The target is a DUF5678 domain-containing protein from the Microgenomates group.

Target sequence: MKAIDMTRIYRDYKGKWVALKSPTDMTVVASAKTLQEALFKAQKKGIKMPLMVDIPKEMLPIVGLGKISS

Starting antibody Fv, numbered sequentially along each chain: VH: QVQLVQSGAEVKETGESLNISCKVSGNTSTNYFISWVRQMPGNGLEWMGRIYLGDSITNYRPSFQGHVTISADKSTSTAYLQWRSLKASDTAMYYCARSQPIYDPDGPPSSSFAIWGQGTMVTVSS VL: EIVMTQSPLTLPVTPGAPASISCRSSQSLLDFDGDNDLDWYLQKPGQSPQLLIYLASNRFSGVPDRFSGSGSGTDFTLKISRVEAEDVGVYYCMQDTFYSDFGQGTRLEIK

The predicted pose of the binder on its target:
């Protein structure tokens, strides 16, 4: 259910950094506006090396997804 | 039992450098934070910043960023607070305090300062 | 930064009487787990601070049960059911969501 978990994270944490428990456990253990804050919040809960993900505020329009120069 | 033992009192002049220390005894884990807390004469407590011994990452209160350096030596379990150039306004009592992650059976959540050093008085004359 | 405001700043109390100290934060201290990142500390005269209450309401090991903490979000209270002479000192609330911001302190005095 990895894809479903990432979909919920991108929906629910827009514009935030998210700390995930591990690369294989997508449990969100902390979130914050900055990397440093989210990392601290995860580590104070005992997750020494969380997976840090920056969640975009908005998905960019796909219209320009093709290579402009090629 | 875990204890924090700080270096002795310092009498310095404006412009001198200083390094004060906080040694953690009775513990071999690196899964903890050391914070530095300033208390100016007759005033309350002021958090300056912290270091996580797990990865050596520091966080500073913005007003102290660039004025002090927080560091640690994992091999001696010792944290440091350093000034390159002291000001008269640095005259204060300085405490180190330890916190540890929520899942450690020996203490409260990592953000809580369960263990404090005895303090290091720093006096800076102009 | 979160501004922590304590009241009163000085609290004279008759021995054996109850005491109550208020702490208000400029922002909510609830984390996403529902914990309030709020501690209470006591600094007795000439001593280092000591932890009394963590996560708003949990007594630290060895703290007498006459101390209790309550509150949530932005409003927190430390209560002492029966003040003793050894309780004299300055009480600080502290938030620890990222920076560790202390209140200005409440001096408890025996009158």
């Amino acid at each position: 259910m990895k894809a479903i978990d990432m979909t919920r994270i991108y929906r629910d944490y827009k514009g935030k950094w998210v700390a995930l428990k591990s690369p294989t456990d997508m449990t969100v253990v902390a979130s914050a506006k900055t990397l440093q804050e989210a990392l601290f919040k995860a580590q104070k809960k005992g997750i020494k090396m969380p997976l840090m993900v920056d969640i975009p505020k908005e998905m960019l329009p796909i219209v320009g997804l093709g290579k402009i120069s090629s | 039992q875990v204890q924090l033992v700080q270096s002795g009192a310092e009498v310095k002049e404006t412009g001198e450098s200083l390094n004060i220390s906080c040694k953690v005894s009775g513990n071999t884990s690196t899964n903890y934070f050391i914070s530095w807390v300033r208390q100016m004469p007759g005033n309350g407590l002021e958090w300056m910043g912290r270091i996580y011994l797990g990865d050596s990452i520091t966080n500073y209160r913005p007003s102290f960023q660039g004025h002090v350096t927080i560091s640690a030596d994992k091999s001696t379990s010792t944290a440091y607070l350093q000034w390159r150039s002291l000001k008269a306004s640095d005259t204060a009592m300085y405490y180190c305090a330890r916190s540890q992650p929520i899942y450690d059976p020996d203490g409260p959540p990592s953000s809580s300062f369960a263990i404090w050093g005895q303090g290091t008085m720093v006096t800076v004359s102009s | 930064e979160i501004v922590m405001t304590q009241s009163p700043l000085t609290l004279p109390v008759t021995p054996g009487a109850p005491a109550s100290i208020s702490c208000r934060s400029s922002q909510s201290l609830l984390d996403f787990d529902g914990d309030n990142d709020l501690d209470w500390y006591l600094q007795k005269p000439g001593q280092s601070p000591q932890l009394l209450i963590y996560l708003a309401s949990n007594r630290f090991s060895g703290v007498p049960d006459r101390f209790s903490g309550s509150g949530s979000g932005t409003d927190f209270t430390l209560k002492i059911s029966r003040v003793e002479a050894e309780d004299v000192g300055v009480y600080y609330c502290m938030q620890d969501t990222f920076y560790s911001d202390f209140g200005q302190g409440t001096r408890l005095e025996i009158k």

All structures and binding effects here are predictions, not measurements, and may be mistaken.

## VL F98V

VL F98 rests against Q36, E37 and F40 on a target helix. Can valine do the same job?

The variant greatly underperforms the starting design, our reference, in silico. It has no reliable pose, perhaps because valine is too short to cover this surface.

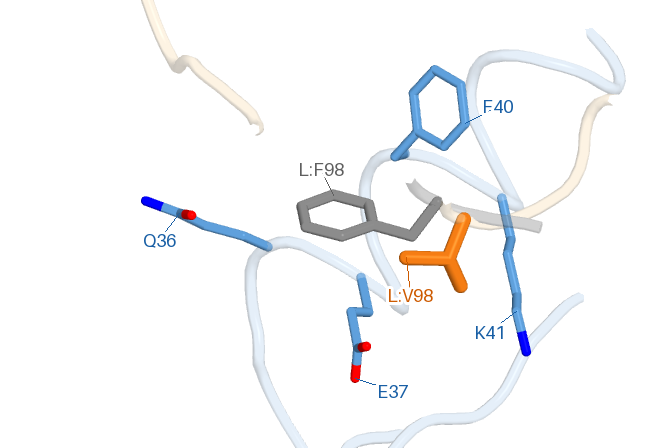
VL F98V, with the old side chain gray, the new one orange, and target Q36, E37, F40 and K41 blue. Here and below, any dashes link polar atoms that lie close in one sampled model; a bond that most other predictions lack is treated as absent in the text.

## VH R50D/I102V/Y103F with VL D31N

VH R50 contacts target F40, VH I102 touches target K45 and bonds backbone to backbone with K44, and VH Y103 grazes target K45 and G46. VL D31 has no steady partner. What happens when all four change?

Binding becomes less likely, by the model, and the pose is uncertain. The charge reversal is the most drastic replacement, but its effect is not isolated.

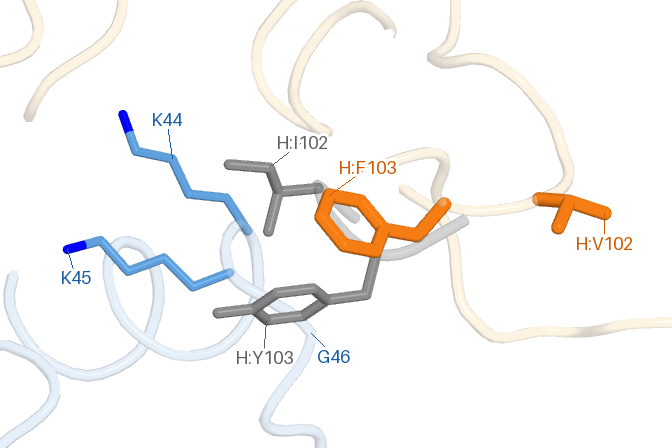
VH I102V/Y103F overlaid on the reference pose, by target K44, K45 and G46.

## VL F98S

Target Q36 and E37 are polar, so might serine suit them better than VL F98, which also touches target F40?

Serine is far inferior by the score, with no dependable pose. Taken with valine, this suggests that the site needs a broad packing surface.

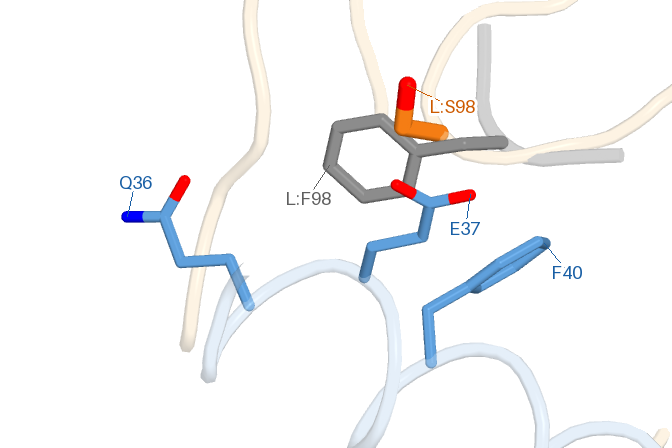
VL F98S overlaid on the reference pose, by target Q36, E37 and F40.

## VH F33T/D55N with VL F32D/F98Y

VH F33 covers target F40, Q43 and K44, and VH D55 hydrogen-bonds to that Q43. VL F32 meets target V28 through A30, while VL F98 lies on the helix. Can this set of polar residues take over?

The variant is much less likely to bind, by the model. No trustworthy pose emerges, plausibly because two packing rings disappear together.

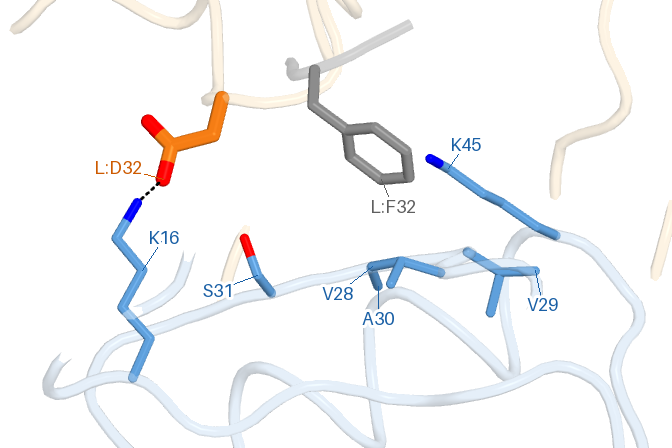
VL F32D near target V28, V29, A30 and K45.

## VH I57R/Y103N/S110K/S111E

VH S110 hydrogen-bonds to the backbone of target K44. The others only brush the target: VH I57 at L39, VH Y103 at K45 and G46, and VH S111 at F40 and K44. Does adding charges help?

In silico, the variant underperforms badly and cannot be placed reliably. A new lysine beside target K44 may be repelled.

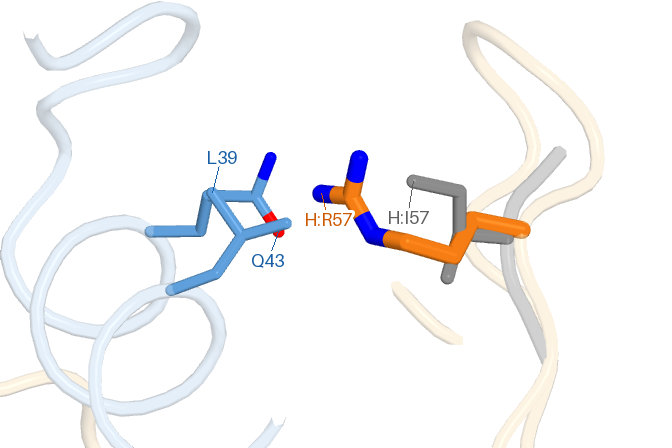
VH I57R overlaid on the reference pose, by target L39 and Q43.

## VH Y52F with VL D33T/D37E/D96P

VH Y52 touches target Q43. VL D33 and D37 form salt bridges with target K45 and K44 respectively, and the VL D96 backbone bonds to that K44. How adaptable is this network?

The result is far inferior by the score, with an unresolved pose. Removing two acids and constraining the backbone with proline probably disturbs the lysines' surroundings.

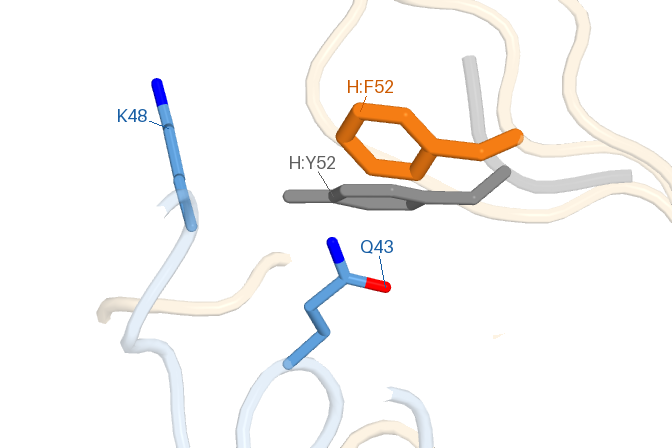
VH Y52F overlaid on the reference pose, by target Q43 and K48.

## VH N31Q/R50V/Y52T/N59H

VH N31, R50 and Y52 contact target K48, F40 and Q43 respectively, while VH N59 skims target Q36 and F40. What does reshaping this face do?

It leaves the antibody less likely to bind, by the model. The pose is uncertain, though shorter side chains at VH 50 and 52 may leave gaps.

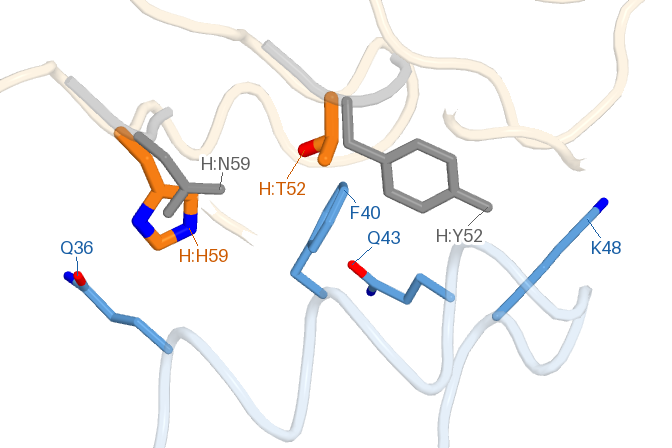
VH Y52T/N59H overlaid on the reference pose, by target Q36, F40, Q43 and K48.

## VH Y52F

What if VH Y52, lying against target Q43, loses its hydroxyl and nothing else changes?

This variant outperforms the reference in silico and takes its place. VH F52 keeps target Q43 and adds K48, which also gains a hydrogen bond from VH T30. Losing the hydroxyl may let that lysine settle closer. The earlier setback involving VH Y52F therefore seems to stem from its VL companions.

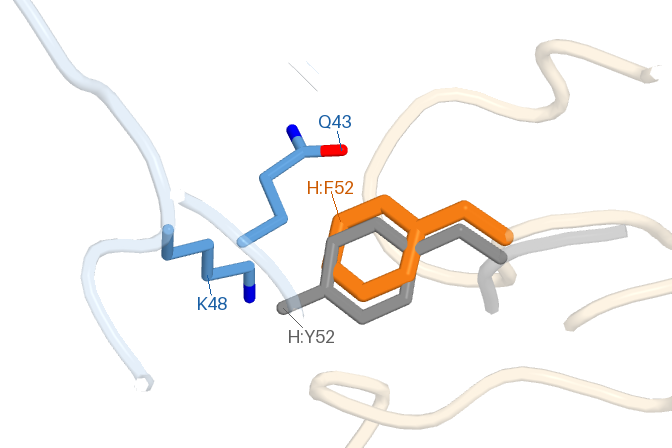
VH Y52F beside target Q43 and K48.

## VH R50S with VL D31E/F32G/T97A

VL D31 now forms a salt bridge with target K45. VH R50 contacts target F40, VL F32 covers target V28 through A30, and VL T97 grazes target F40 and K41. Can the acid lengthen while the others shrink?

By the model, binding is much less likely, and no clear pose appears. Lost packing is a reasonable suspect.

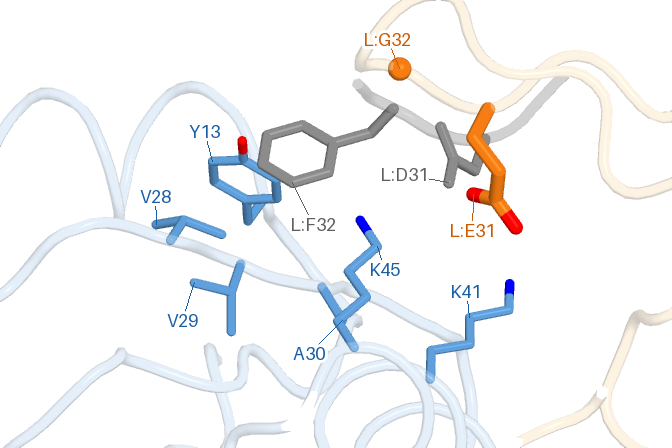
VL D31E/F32G overlaid on the reference pose, by target V28, V29, A30 and K45.

## VH F52I/D55F with VL F32A/D96M

VH F52 touches target Q43 and K48, VH D55 bonds to target Q43, VL F32 covers target V28 through A30, and VL D96 pairs with target K44. Would nonpolar residues serve throughout?

This combination underperforms heavily in silico and lacks a credible pose. Neither phenylalanine nor methionine can reproduce an aspartate's polar contacts, which may contribute.

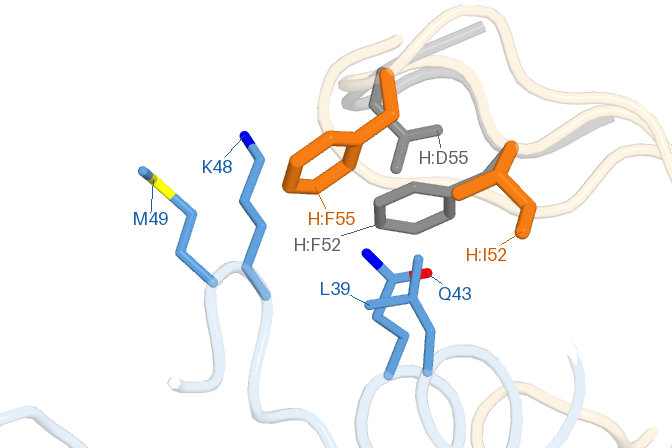
VH F52I/D55F overlaid on the reference pose, by target L39, Q43, K48 and M49.

## VL T97H

VL T97 makes only glancing contact with target F40 and K41. Is there room for histidine?

This single replacement is far inferior by the score and leaves the pose in doubt. The sparse contacts do not explain it, although threonine might shape the loop between VL D96 and F98.

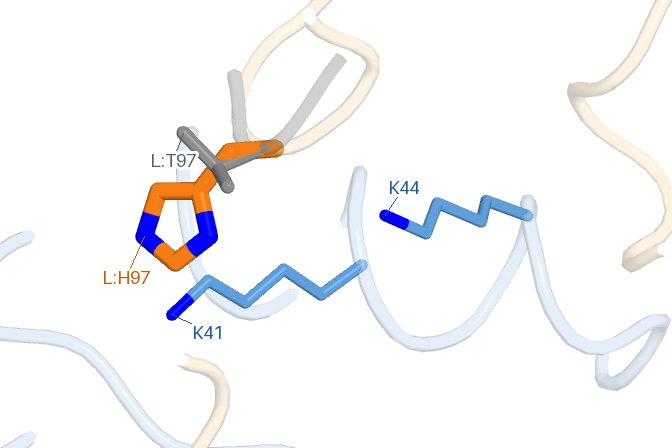
VL T97H beside target K41 and K44.

## VH N31D/G54D/D104P with VL F32I

VH N31 rests on target K48, VH G54 grazes it, and VH D104 has no steady partner. VL F32 covers target V28 through A30. What follows from replacing these together?

The variant is more likely to bind, by the model, and becomes the reference. VH D31 adds a salt bridge to target K48, VL I32 keeps target V28, and VH D54 and P104 make no lasting contact.

The pose shifts: VH N59 bonds to target Q36 and VH I102 reaches target Q43 and G46, while VH F33 and F52 release target Q43 and VH T30 loses its bond. The new charge pair is an appealing explanation, but it is not tested alone.

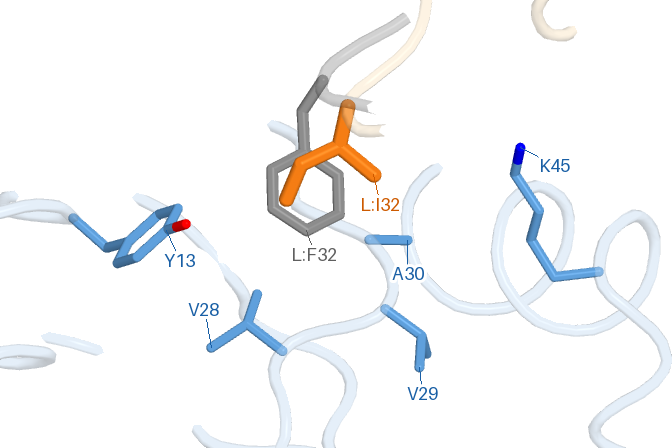
VL F32I near target Y13, V28, V29, A30 and K45.

## VH S29F/D54Y/G107P/F113L

None of these four VH residues steadily touches the target. Can replacing them matter?

The variant is superior by the score and carries forward as the reference. Of the four, only VH Y54 reaches the target, lying against K48 and M49. VH F33 gains target Q43 and K44, and VH F52 regains that Q43, while VH N59, VH P105 and VL T97 lose contacts. Tyrosine's ring plausibly suits the long lysine and methionine side chains, though the other replacements may help by shaping loops.

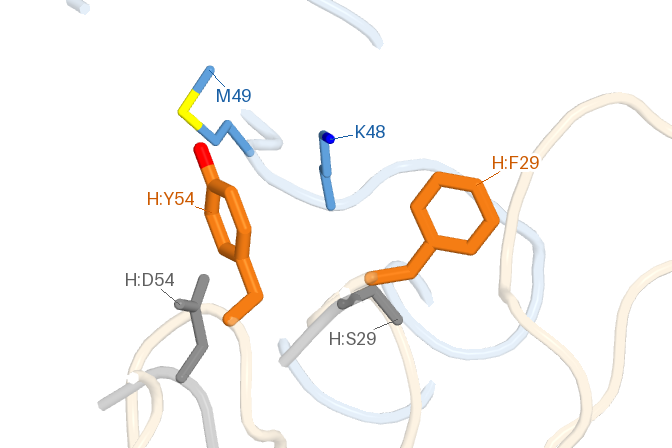
VH S29F/D54Y with target K48 and M49.

## VH S110T with VL D33S/D35Y/D96Y

VL D33 and D35 form salt bridges with target K45, while the backbones of VH S110 and VL D96 bond to target K44. Can hydroxyl-bearing replacements stand in?

The variant underperforms by a wide margin in silico, with no settled pose. Removing three negative charges around two lysines is the likely cost.

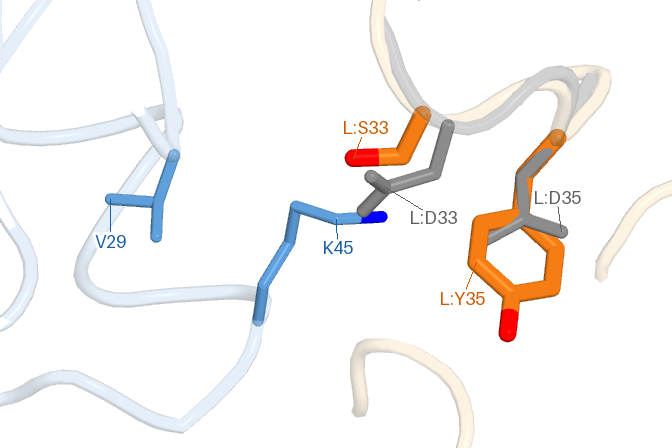
VL D33S/D35Y overlaid on the reference pose, by target V29 and K45.

## VH F33L/F52Y with VL I32L/T97F

VH F33 spans target F40, Q43 and K44, and VH F52 shares that Q43. VL I32 brushes target Y13, V28 and V29, and VL T97 skims the helix. Are these mostly conservative replacements tolerated?

They make binding far less likely, by the model, and the placement is unreliable. Restoring the VH 52 hydroxyl and putting a ring at VL 97 both echo single-replacement comparisons, so either may contribute.

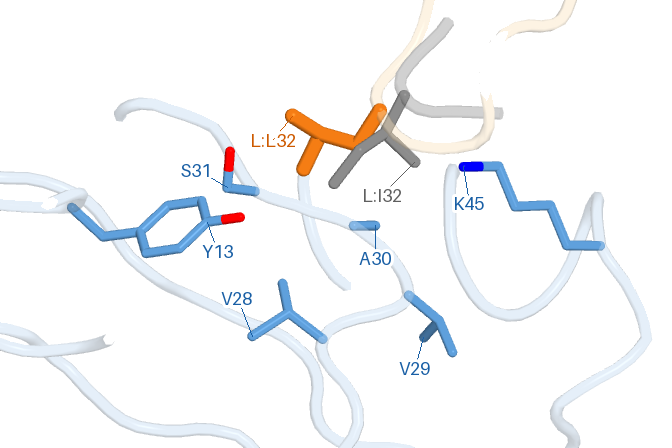
VL I32L near target Y13, V28, V29 and A30.

## VH F33M/R50M/Y54E/S111W

VH F33, R50 and S111 all meet the target helix around F40, and VH Y54 covers target K48 and M49. How do two methionines, a glutamate and a tryptophan compare?

They are far inferior by the score. In a shifted pose, VH W111 bonds to the backbone of target K44 and VH M50 keeps target F40. However, VH M33 retains only target K44, VH E54 has no steady partner, and VH D55 loses target Q43. The losses apparently outweigh the gains, even a salt bridge from VL D96 to target K44.

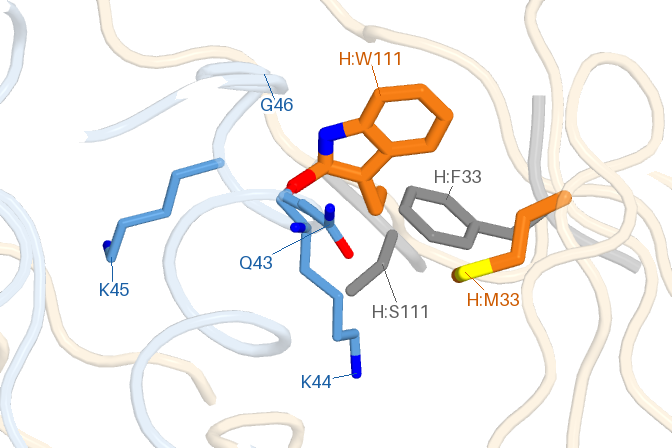
VH F33M/S111W by target Q43 through G46, with the reference binder overlaid on the new pose.

## What the predictions favor

The best design carries VH S29F/N31D/Y52F/G54Y/D104P/G107P/F113L and VL F32I. It far outperforms the start in silico, with a confidently predicted interface.

Its sequence: VH: QVQLVQSGAEVKETGESLNISCKVSGNTFTDYFISWVRQMPGNGLEWMGRIFLYDSITNYRPSFQGHVTISADKSTSTAYLQWRSLKASDTAMYYCARSQPIYPPDPPPSSSLAIWGQGTMVTVSS VL: EIVMTQSPLTLPVTPGAPASISCRSSQSLLDIDGDNDLDWYLQKPGQSPQLLIYLASNRFSGVPDRFSGSGSGTDFTLKISRVEAEDVGVYYCMQDTFYSDFGQGTRLEIK

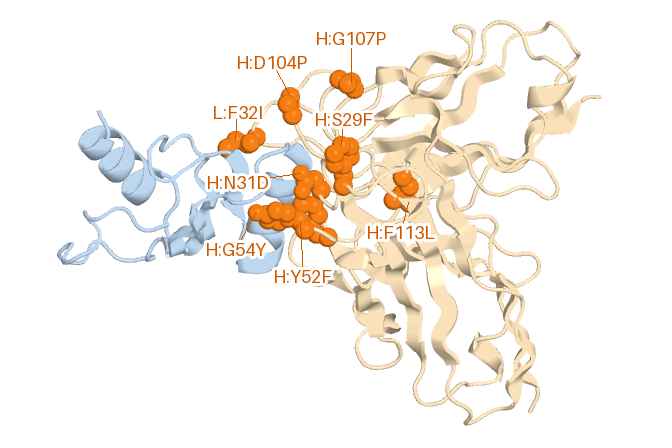
The final complex, with the target pale blue, the binder pale orange and side chains that differ from the start as orange spheres.

The predictions favor acids facing the target's lysines: VL D31, D33 and D35 at target K45, VL D37 at target K44, and VH D31 at target K48. Backbone bonds from VH S110 and VL D96 also hold target K44, and VH D55 bonds to target Q43. Placement matters, since neither acid tried at VH 54 finds a partner, whereas tyrosine reaches target K48 and M49.

They also favor aromatic rings along the target helix, at VL F98, VH F33 and VH F52. The clearest things to avoid are small residues at VL 98, histidine at VL 97 and the tyrosine hydroxyl at VH 52. Stripping the VL acids or replacing VH F33 or R50 also looks unfavorable, though that evidence comes only from combined replacements.